Changing a minibinder against a fatty acid-binding protein

The target is the brain-like fatty acid-binding protein from Oppia nitens, or possibly one domain of it: MSIIGNFTKIYTFKSSDNVLAFLMMRGVPNDKAVKWSKLKSGIDIIKEGNLFTIRRYRDIDEQSHDISFELDKEFDETRPNGQTVRSIVVAGGNDGNQLIKTQLGDNETKFVYDFNDNKLVITGTYTSNGLQAQWIYTSTKQLDN

The starting design is a 63-residue minibinder: DEEEIRRMSKSDQRFLYLRYEVVKLAYRTEAADPAASGATVQMYKEKYEGLKARVEILDRILQ

Predicted structure:
Amino acid sequence: MSIIGNFTKIYTFKSSDNVLAFLMMRGVPNDKAVKWSKLKSGIDIIKEGNLFTIRRYRDIDEQSHDISFELDKEFDETRPNGQTVRSIVVAGGNDGNQLIKTQLGDNETKFVYDFNDNKLVITGTYTSNGLQAQWIYTSTKQLDN
Amino acid sequence: DEEEIRRMSKSDQRFLYLRYEVVKLAYRTEAADPAASGATVQMYKEKYEGLKARVEILDRILQ
Repeated sequence: MSIIGNFTKIYTFKSSDNVLAFLMMRGVPNDKAVKWSKLKSGIDIIKEGNLFTIRRYRDIDEQSHDISFELDKEFDETRPNGQTVRSIVVAGGNDGNQLIKTQLGDNETKFVYDFNDNKLVITGTYTSNGLQAQWIYTSTKQLDN
Repeated sequence: DEEEIRRMSKSDQRFLYLRYEVVKLAYRTEAADPAASGATVQMYKEKYEGLKARVEILDRILQ
């Protein structure tokens, strides 16, 4: 599929793996990491011309956390805790079905967004040691067919 | 109600759809908790059905 041209799908949380360890490596205290690893969330991806917005909503928030970017251009993003990091997103995958975000800096992390029909799989990897976490989301509109 | 939702911007409707889907999932999870009392389960089932109805409205509007 064209990656992301006219996103009409909203993805809701299905499962995750190793998120606790992933969060704790970033310095998140164990009690918060346990809580955050269990949150229900959803993702909406919006493309307007060359501008992408990835909108993430967690069930404890009033507002979504959004990042906006053009492919192949560095941008600043702000994590929910207010920390600013430099990032770049490139297209990838054999069928152009991936967005690959790299958060640059000392604890460089790569997030692969892998889109396959009614499923979105996000794999986060720390470049230094290969520690990975994974989140699996499903599209609610595809499930209503 | 549906007229209230239809008066919202398309951007706001899309966010509301995302929010309701996520919260609906959370309510369904709470209603399925084997440790929850019958009253608690019934409360979350009712909350779930209320959000389901709103999602159905948004699904029609956002088609």

The site spans target strands bearing I10, F13, D44, R55 and Y57, and loops bearing K40, D59 and L143. The binder lays its second helix across them, with some contact from its third. All structures and shifts in binding here come from computation, not experiment. Every change is in the binder, on the second helix unless stated, and each mutant is made from and compared with the running best, initially the starting design.

Problem. What follows from L to R at position 18 and E to R at position 21?

Solution. The modelled interaction gets far weaker, and the mutant cannot be reliably placed. Binder L18 had rested against target I10, G42, R55 and Y57, while binder E21 only grazed target T12 and T140. A positive charge beside target R55 may be unwelcome, though either change could be responsible.

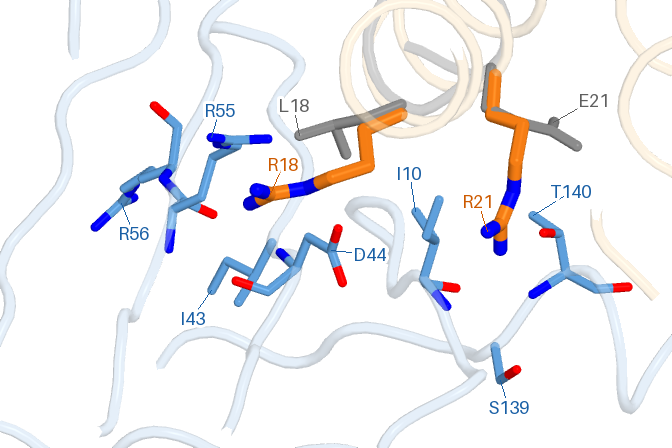
L to R at position 18 and E to R at position 21, overlaid on the earlier pose near target I10, R55 and T140, with old side chains gray, new ones orange and target residues blue. Each close-up shows one of several predicted models, with close polar atoms joined by dashes; only those that persist from model to model count as bonds in the text.

Problem. How does the design fare with Y to P at position 17 and V to I at position 23?

Solution. The modelled interaction becomes far stronger, making this the running best. Binder P17 touches target L143, whereas the tyrosine lay against target I10 and K141. Binder I23 reaches target Y57 and D59, where valine only brushed Y57. Binder S11 gains hydrogen bonds to target R55, and binder R14 to the backbone of target I45, although binder V22 leaves target K40. Together the changes may let the helix seat better.

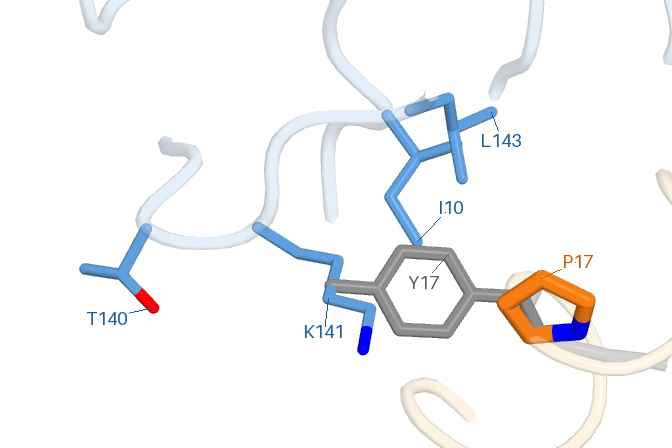
Y to P at position 17, with target I10, T140, K141 and L143.

Problem. What happens with R to I at position 14 and L to F at position 18?

Solution. The predicted interaction is much weaker, with no dependable pose. Binder R14 had formed a salt bridge with target D44 and a hydrogen bond to the target I45 backbone, and isoleucine's side chain can make neither. The rigid phenylalanine may also fit poorly where leucine met target G42, I43, R55 and Y57.

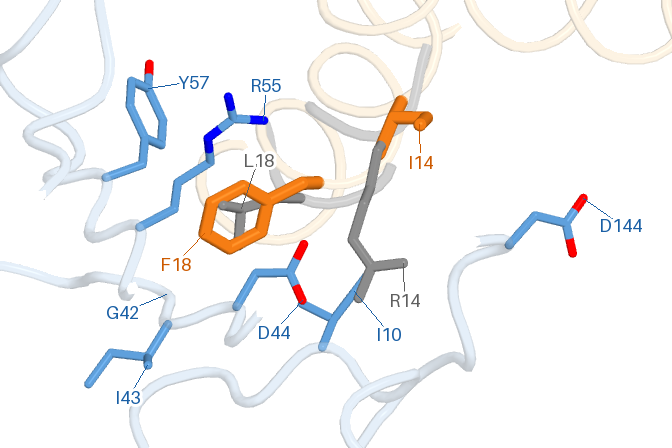
R to I at position 14 and L to F at position 18, with target G42, D44, R55 and Y57.

Problem. What about R to W at position 14 with T to V at position 29?

Solution. Again the modelled interaction weakens greatly and the pose is uncertain. Tryptophan has no charge to pair with target D44. Valine is about the size of the threonine that touched target K40, so losing arginine seems the likelier cause.

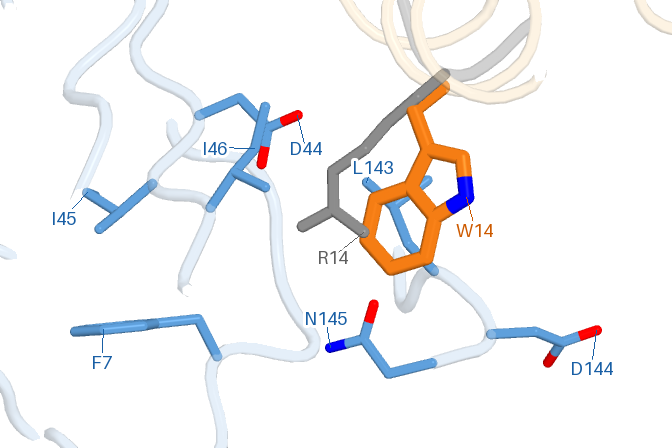
R to W at position 14, overlaid on the earlier pose near target D44, I45 and I46.

Problem. What comes of E to Y at position 30 and, in a binder loop, A to V at position 36?

Solution. The modelled interaction gets stronger, and this mutant becomes the running best. Binder E30 had no lasting contact, but Y30 leans on target D59 and hydrogen-bonds to it. Binder Y44 shifts its hydrogen bond to that aspartate's backbone. A neutral donor plausibly suits an acidic neighbour better than glutamate does. Position 36 makes no steady contact with either residue, but its contribution is not isolated.

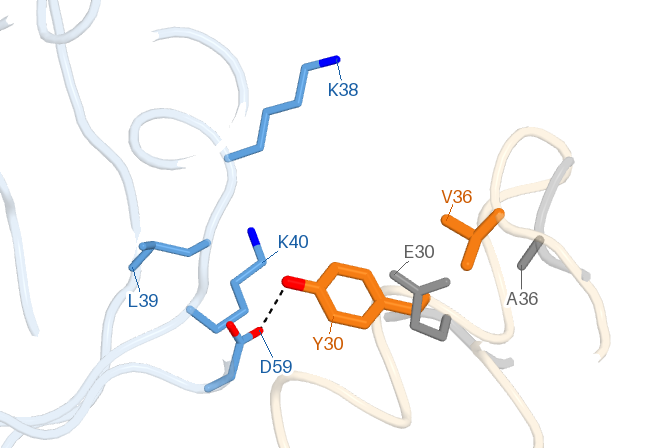
E to Y at position 30 and A to V at position 36, with target K38, L39, K40 and D59.

Problem. Where do F to H at position 15 and R to F at position 19 lead?

Solution. They give a far weaker modelled interaction and no trustworthy placement. Binder F15 had covered target R55, Y57, Q63 and S64, and binder R19 lay along target Y57. The smaller, more polar histidine may cover this patch poorly, and phenylalanine lacks arginine's flexibility and charge.

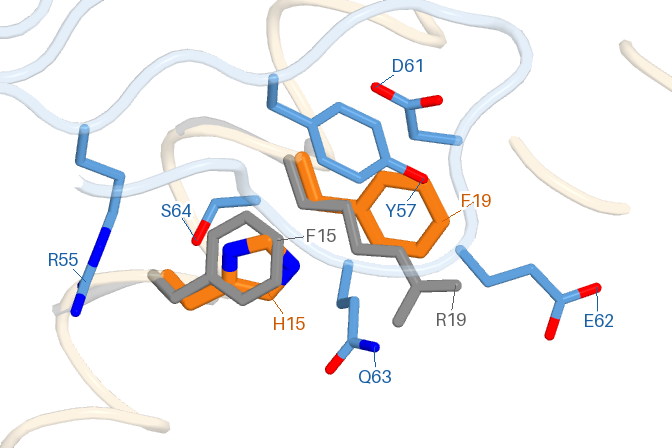
F to H at position 15 and R to F at position 19, with target R55, Y57, Q63 and S64.

Problem. What is the effect of E to Y at position 21 and I to V at position 23?

Solution. The computed interaction weakens. Binder Y21 keeps glutamate's contact with target T140 and adds hydrogen bonds to the backbone of target K141 and L143. However, the shorter binder V23 loses target D59 and only skims target Y57, and binder K47 loses its salt bridge to target E62. The losses apparently outweigh the gains.

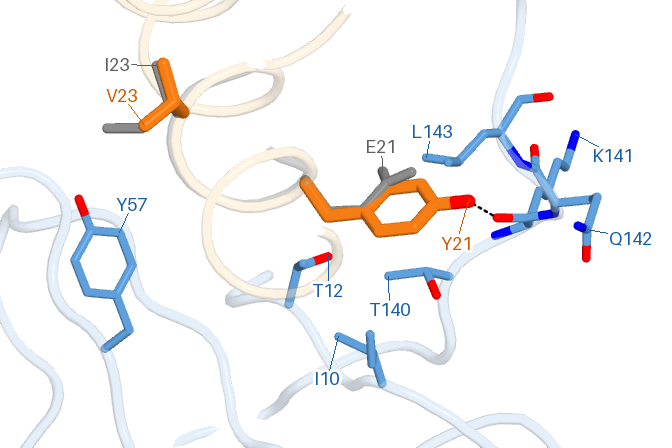
E to Y at position 21 and I to V at position 23, with target Y57, T140, K141 and L143.

Problem. How do F to W at position 15 and A to M at position 26 play out?

Solution. The modelled interaction ends up far weaker. Binder W15 keeps most of phenylalanine's partners but loses target Q63. Binder M26 touches target K40 but, unlike alanine, not target D59, which also loses contacts with binder Y30 and Y44. The longer side chain may push that target loop away.

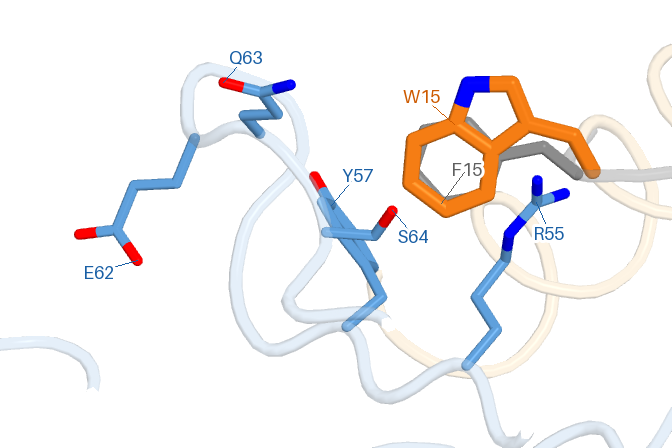
F to W at position 15, with target R55, Y57, Q63 and S64.

Problem. What results from L to Y at position 18 and, on the third helix, D to H at position 59?

Solution. The predicted interaction gets weaker. Binder Y18 keeps leucine's partners, adds target I10 and D44, and hydrogen-bonds to the backbone of target G42, R55 and Y57. Yet binder R14 loses its bond to the target I45 backbone, perhaps because the ring displaces the helix. Binder position 59 has no steady contact before or after. More contacts need not mean a better fit.

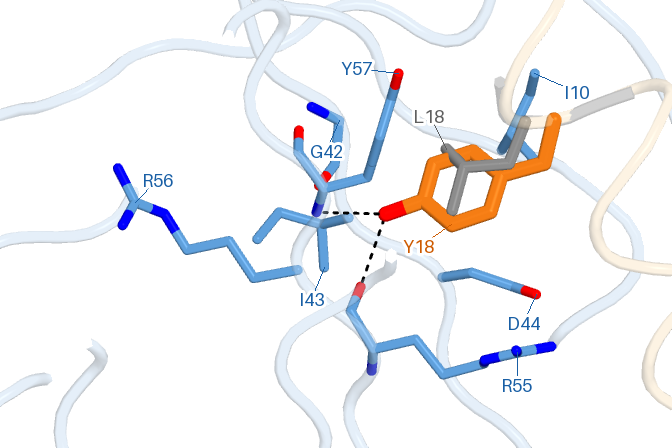
L to Y at position 18, with target I10, G42, D44, R55 and Y57.

Problem. What do F to S at position 15 and R to Y at position 19 do?

Solution. They weaken the modelled interaction sharply. Serine only grazes the patch that phenylalanine covered. Binder Y19 stays against target Y57 and bonds to the target D61 backbone, but binder V22 and I23 both come away from Y57. Less nonpolar cover over that ring is a plausible cause.

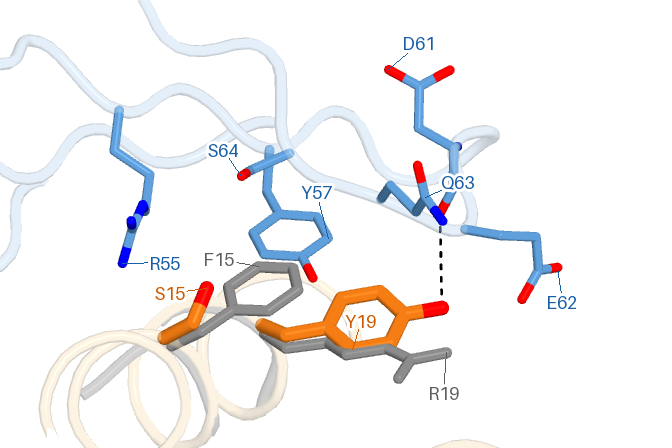
F to S at position 15 and R to Y at position 19, with target R55, Y57, D61 and S64.

Problem. How does a mutant with R to M at position 14 and R to L at position 19 compare?

Solution. Its modelled interaction is far weaker, and its position on the target is unresolved. Both replacements offer nonpolar surface but remove a positive charge. That rules out the salt bridge to target D44 and alters what lies along target Y57.

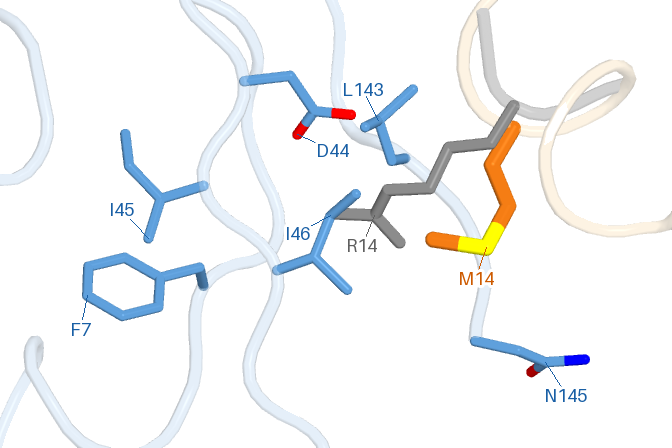
R to M at position 14, overlaid on the earlier pose near target D44, I45 and I46.

Problem. What follows from P to R at position 17 and R to E at position 19?

Solution. The computed interaction gets much weaker, and no reliable pose emerges. A long, charged side chain replaces the compact proline beside target L143, and the charge next to target Y57 is reversed, near acidic target E62. Either could be costly.

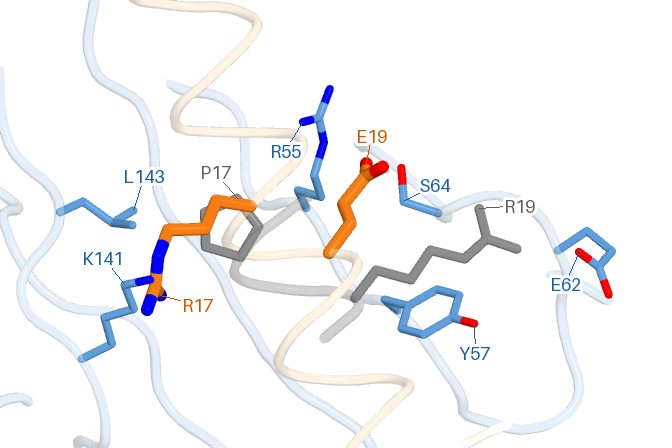
P to R at position 17 and R to E at position 19, overlaid on the earlier pose near target Y57, E62, K141 and L143.

Problem. What happens with A to D at position 26 and T to W at position 29?

Solution. A far weaker modelled interaction results. Binder D26 loses alanine's contact with target K40 and puts a negative charge beside target D59, which probably repels it. Binder Y30 loses its hydrogen bond there, and binder I23 leaves target Y57 and D59. Binder W29 touches target K40, as threonine did.

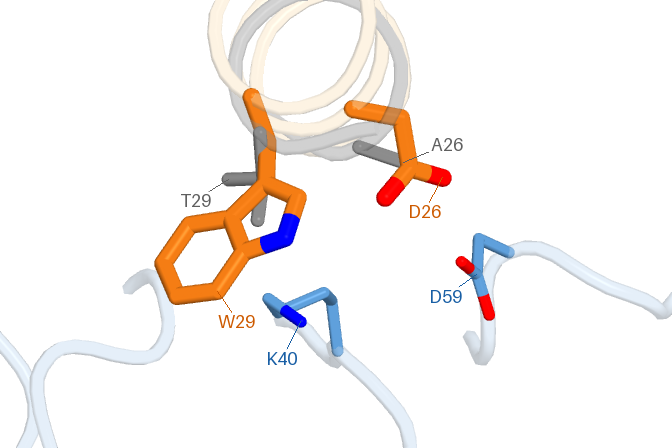
A to D at position 26 and T to W at position 29, with target K40 and D59.

Problem. What about P to W at position 17 with, on the third helix, V to E at position 55?

Solution. The modelled interaction gets weaker. Tryptophan keeps target L143 and adds target I10 and K141. Binder E55 forms a salt bridge with target K141, where valine had no steady contact, and so does binder E21. Binder R14 slips off target I46, but the contacts do not fully explain the outcome.

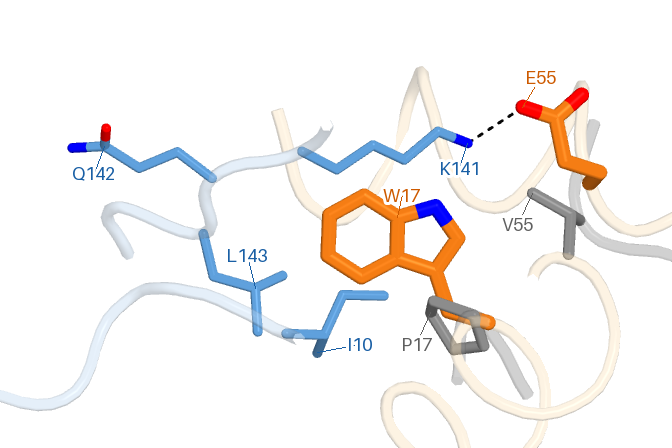
P to W at position 17 and V to E at position 55, with target I10, K141 and L143.

Problem. What comes of P to Y at position 17 and D to E at position 59?

Solution. The predicted interaction weakens greatly. Binder Y17 touches target I10 and T140 as well as L143, and binder E59 reaches target K141 for a salt bridge that aspartate lacked. Meanwhile, the hydrogen bonds from binder S11 to target R55 and from binder R14 to target I45 disappear. The ring may unseat this end of the helix.

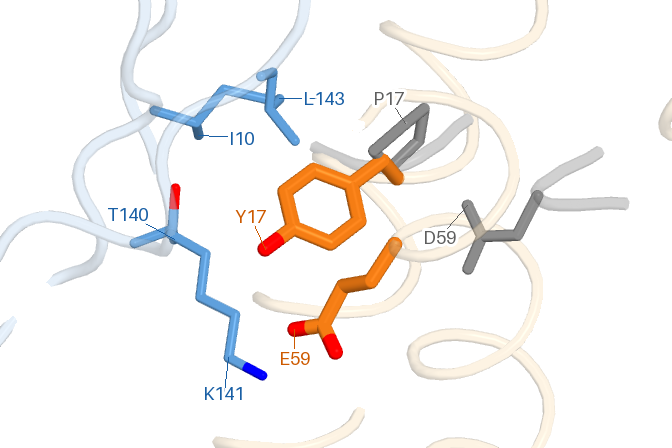
P to Y at position 17 and D to E at position 59, with target I10, T140, K141 and L143.

Problem. Where do R to L at position 14 and I to V at position 23 lead?

Solution. The modelled interaction is far weaker, and the binder sits differently. Binder L14 retains target I46 but loses arginine's bonds to target D44 and I45. Binder V23 meets target I60 instead of Y57 and D59. Arginine's polar tip may help fix the pose.

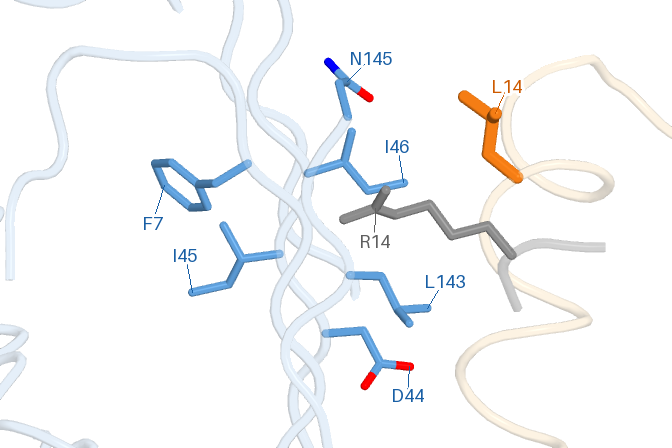
R to L at position 14, with target D44, I45 and I46.

Problem. What is the effect of I to V at position 23 and V to S at loop position 36?

Solution. The computed interaction gets weaker. Binder V23 loses target D59 and only brushes target Y57, and binder Y30 no longer leans on that aspartate. Position 36 still has no steady contact, so isoleucine's lost reach is the likelier explanation.

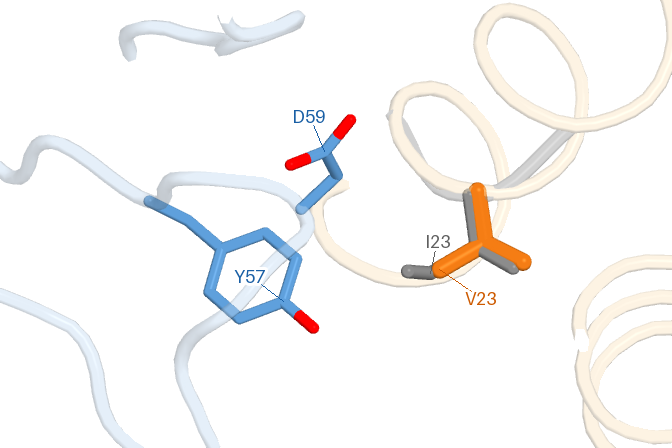
I to V at position 23, with target Y57 and D59.

Problem. How does the design fare with P to Y at position 17 and I to V at position 23?

Solution. Restoring these starting residues makes the modelled interaction far weaker. Binder Y17 trades target L143 for I10 and K141, and binder V23 again just skims target Y57. Binder S11 loses a hydrogen bond to target R55, and binder R14 loses target I45 and I46. The previous mutant also had valine and fell less, suggesting that position 17 matters considerably.

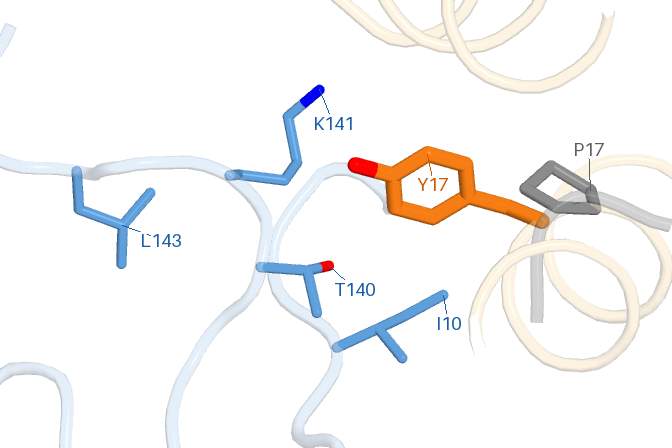
P to Y at position 17, with target I10, T140, K141 and L143.

The overall best carries Y to P at position 17, V to I at position 23, E to Y at position 30 and A to V at position 36. Its interface is confidently modelled, and its predicted interaction is far stronger than the starting design's: DEEEIRRMSKSDQRFLPLRYEVIKLAYRTYAADPAVSGATVQMYKEKYEGLKARVEILDRILQ

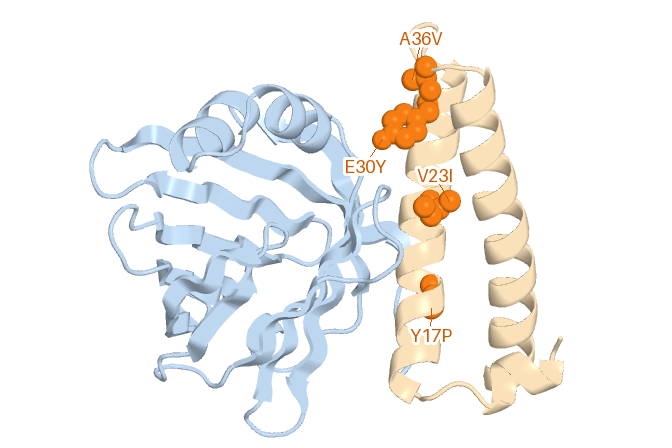
The final complex, with the target pale blue, the binder pale orange and side chains that differ from the start as orange spheres.

Since changes came in pairs, preferences at single positions are inferences. The predictions favor arginine at binder position 14, pairing with target D44 and bonding to the target I45 backbone, and serine at 11, bonding to target R55. Over target R55 and Y57, they favor binder F15, L18 and R19. Beside target L143, they favor a compact proline at binder position 17. Around target D59, they favor isoleucine's reach at binder position 23, a small uncharged alanine at 26 and a hydrogen-bonding tyrosine at 30.

They disfavor uncharged residues at binder position 14, bulky ones at 17 or 18, replacing F15 or R19, shortening I23, and crowding target D59 or placing an acid beside it. Extra bonds to target K141 never come with a predicted gain.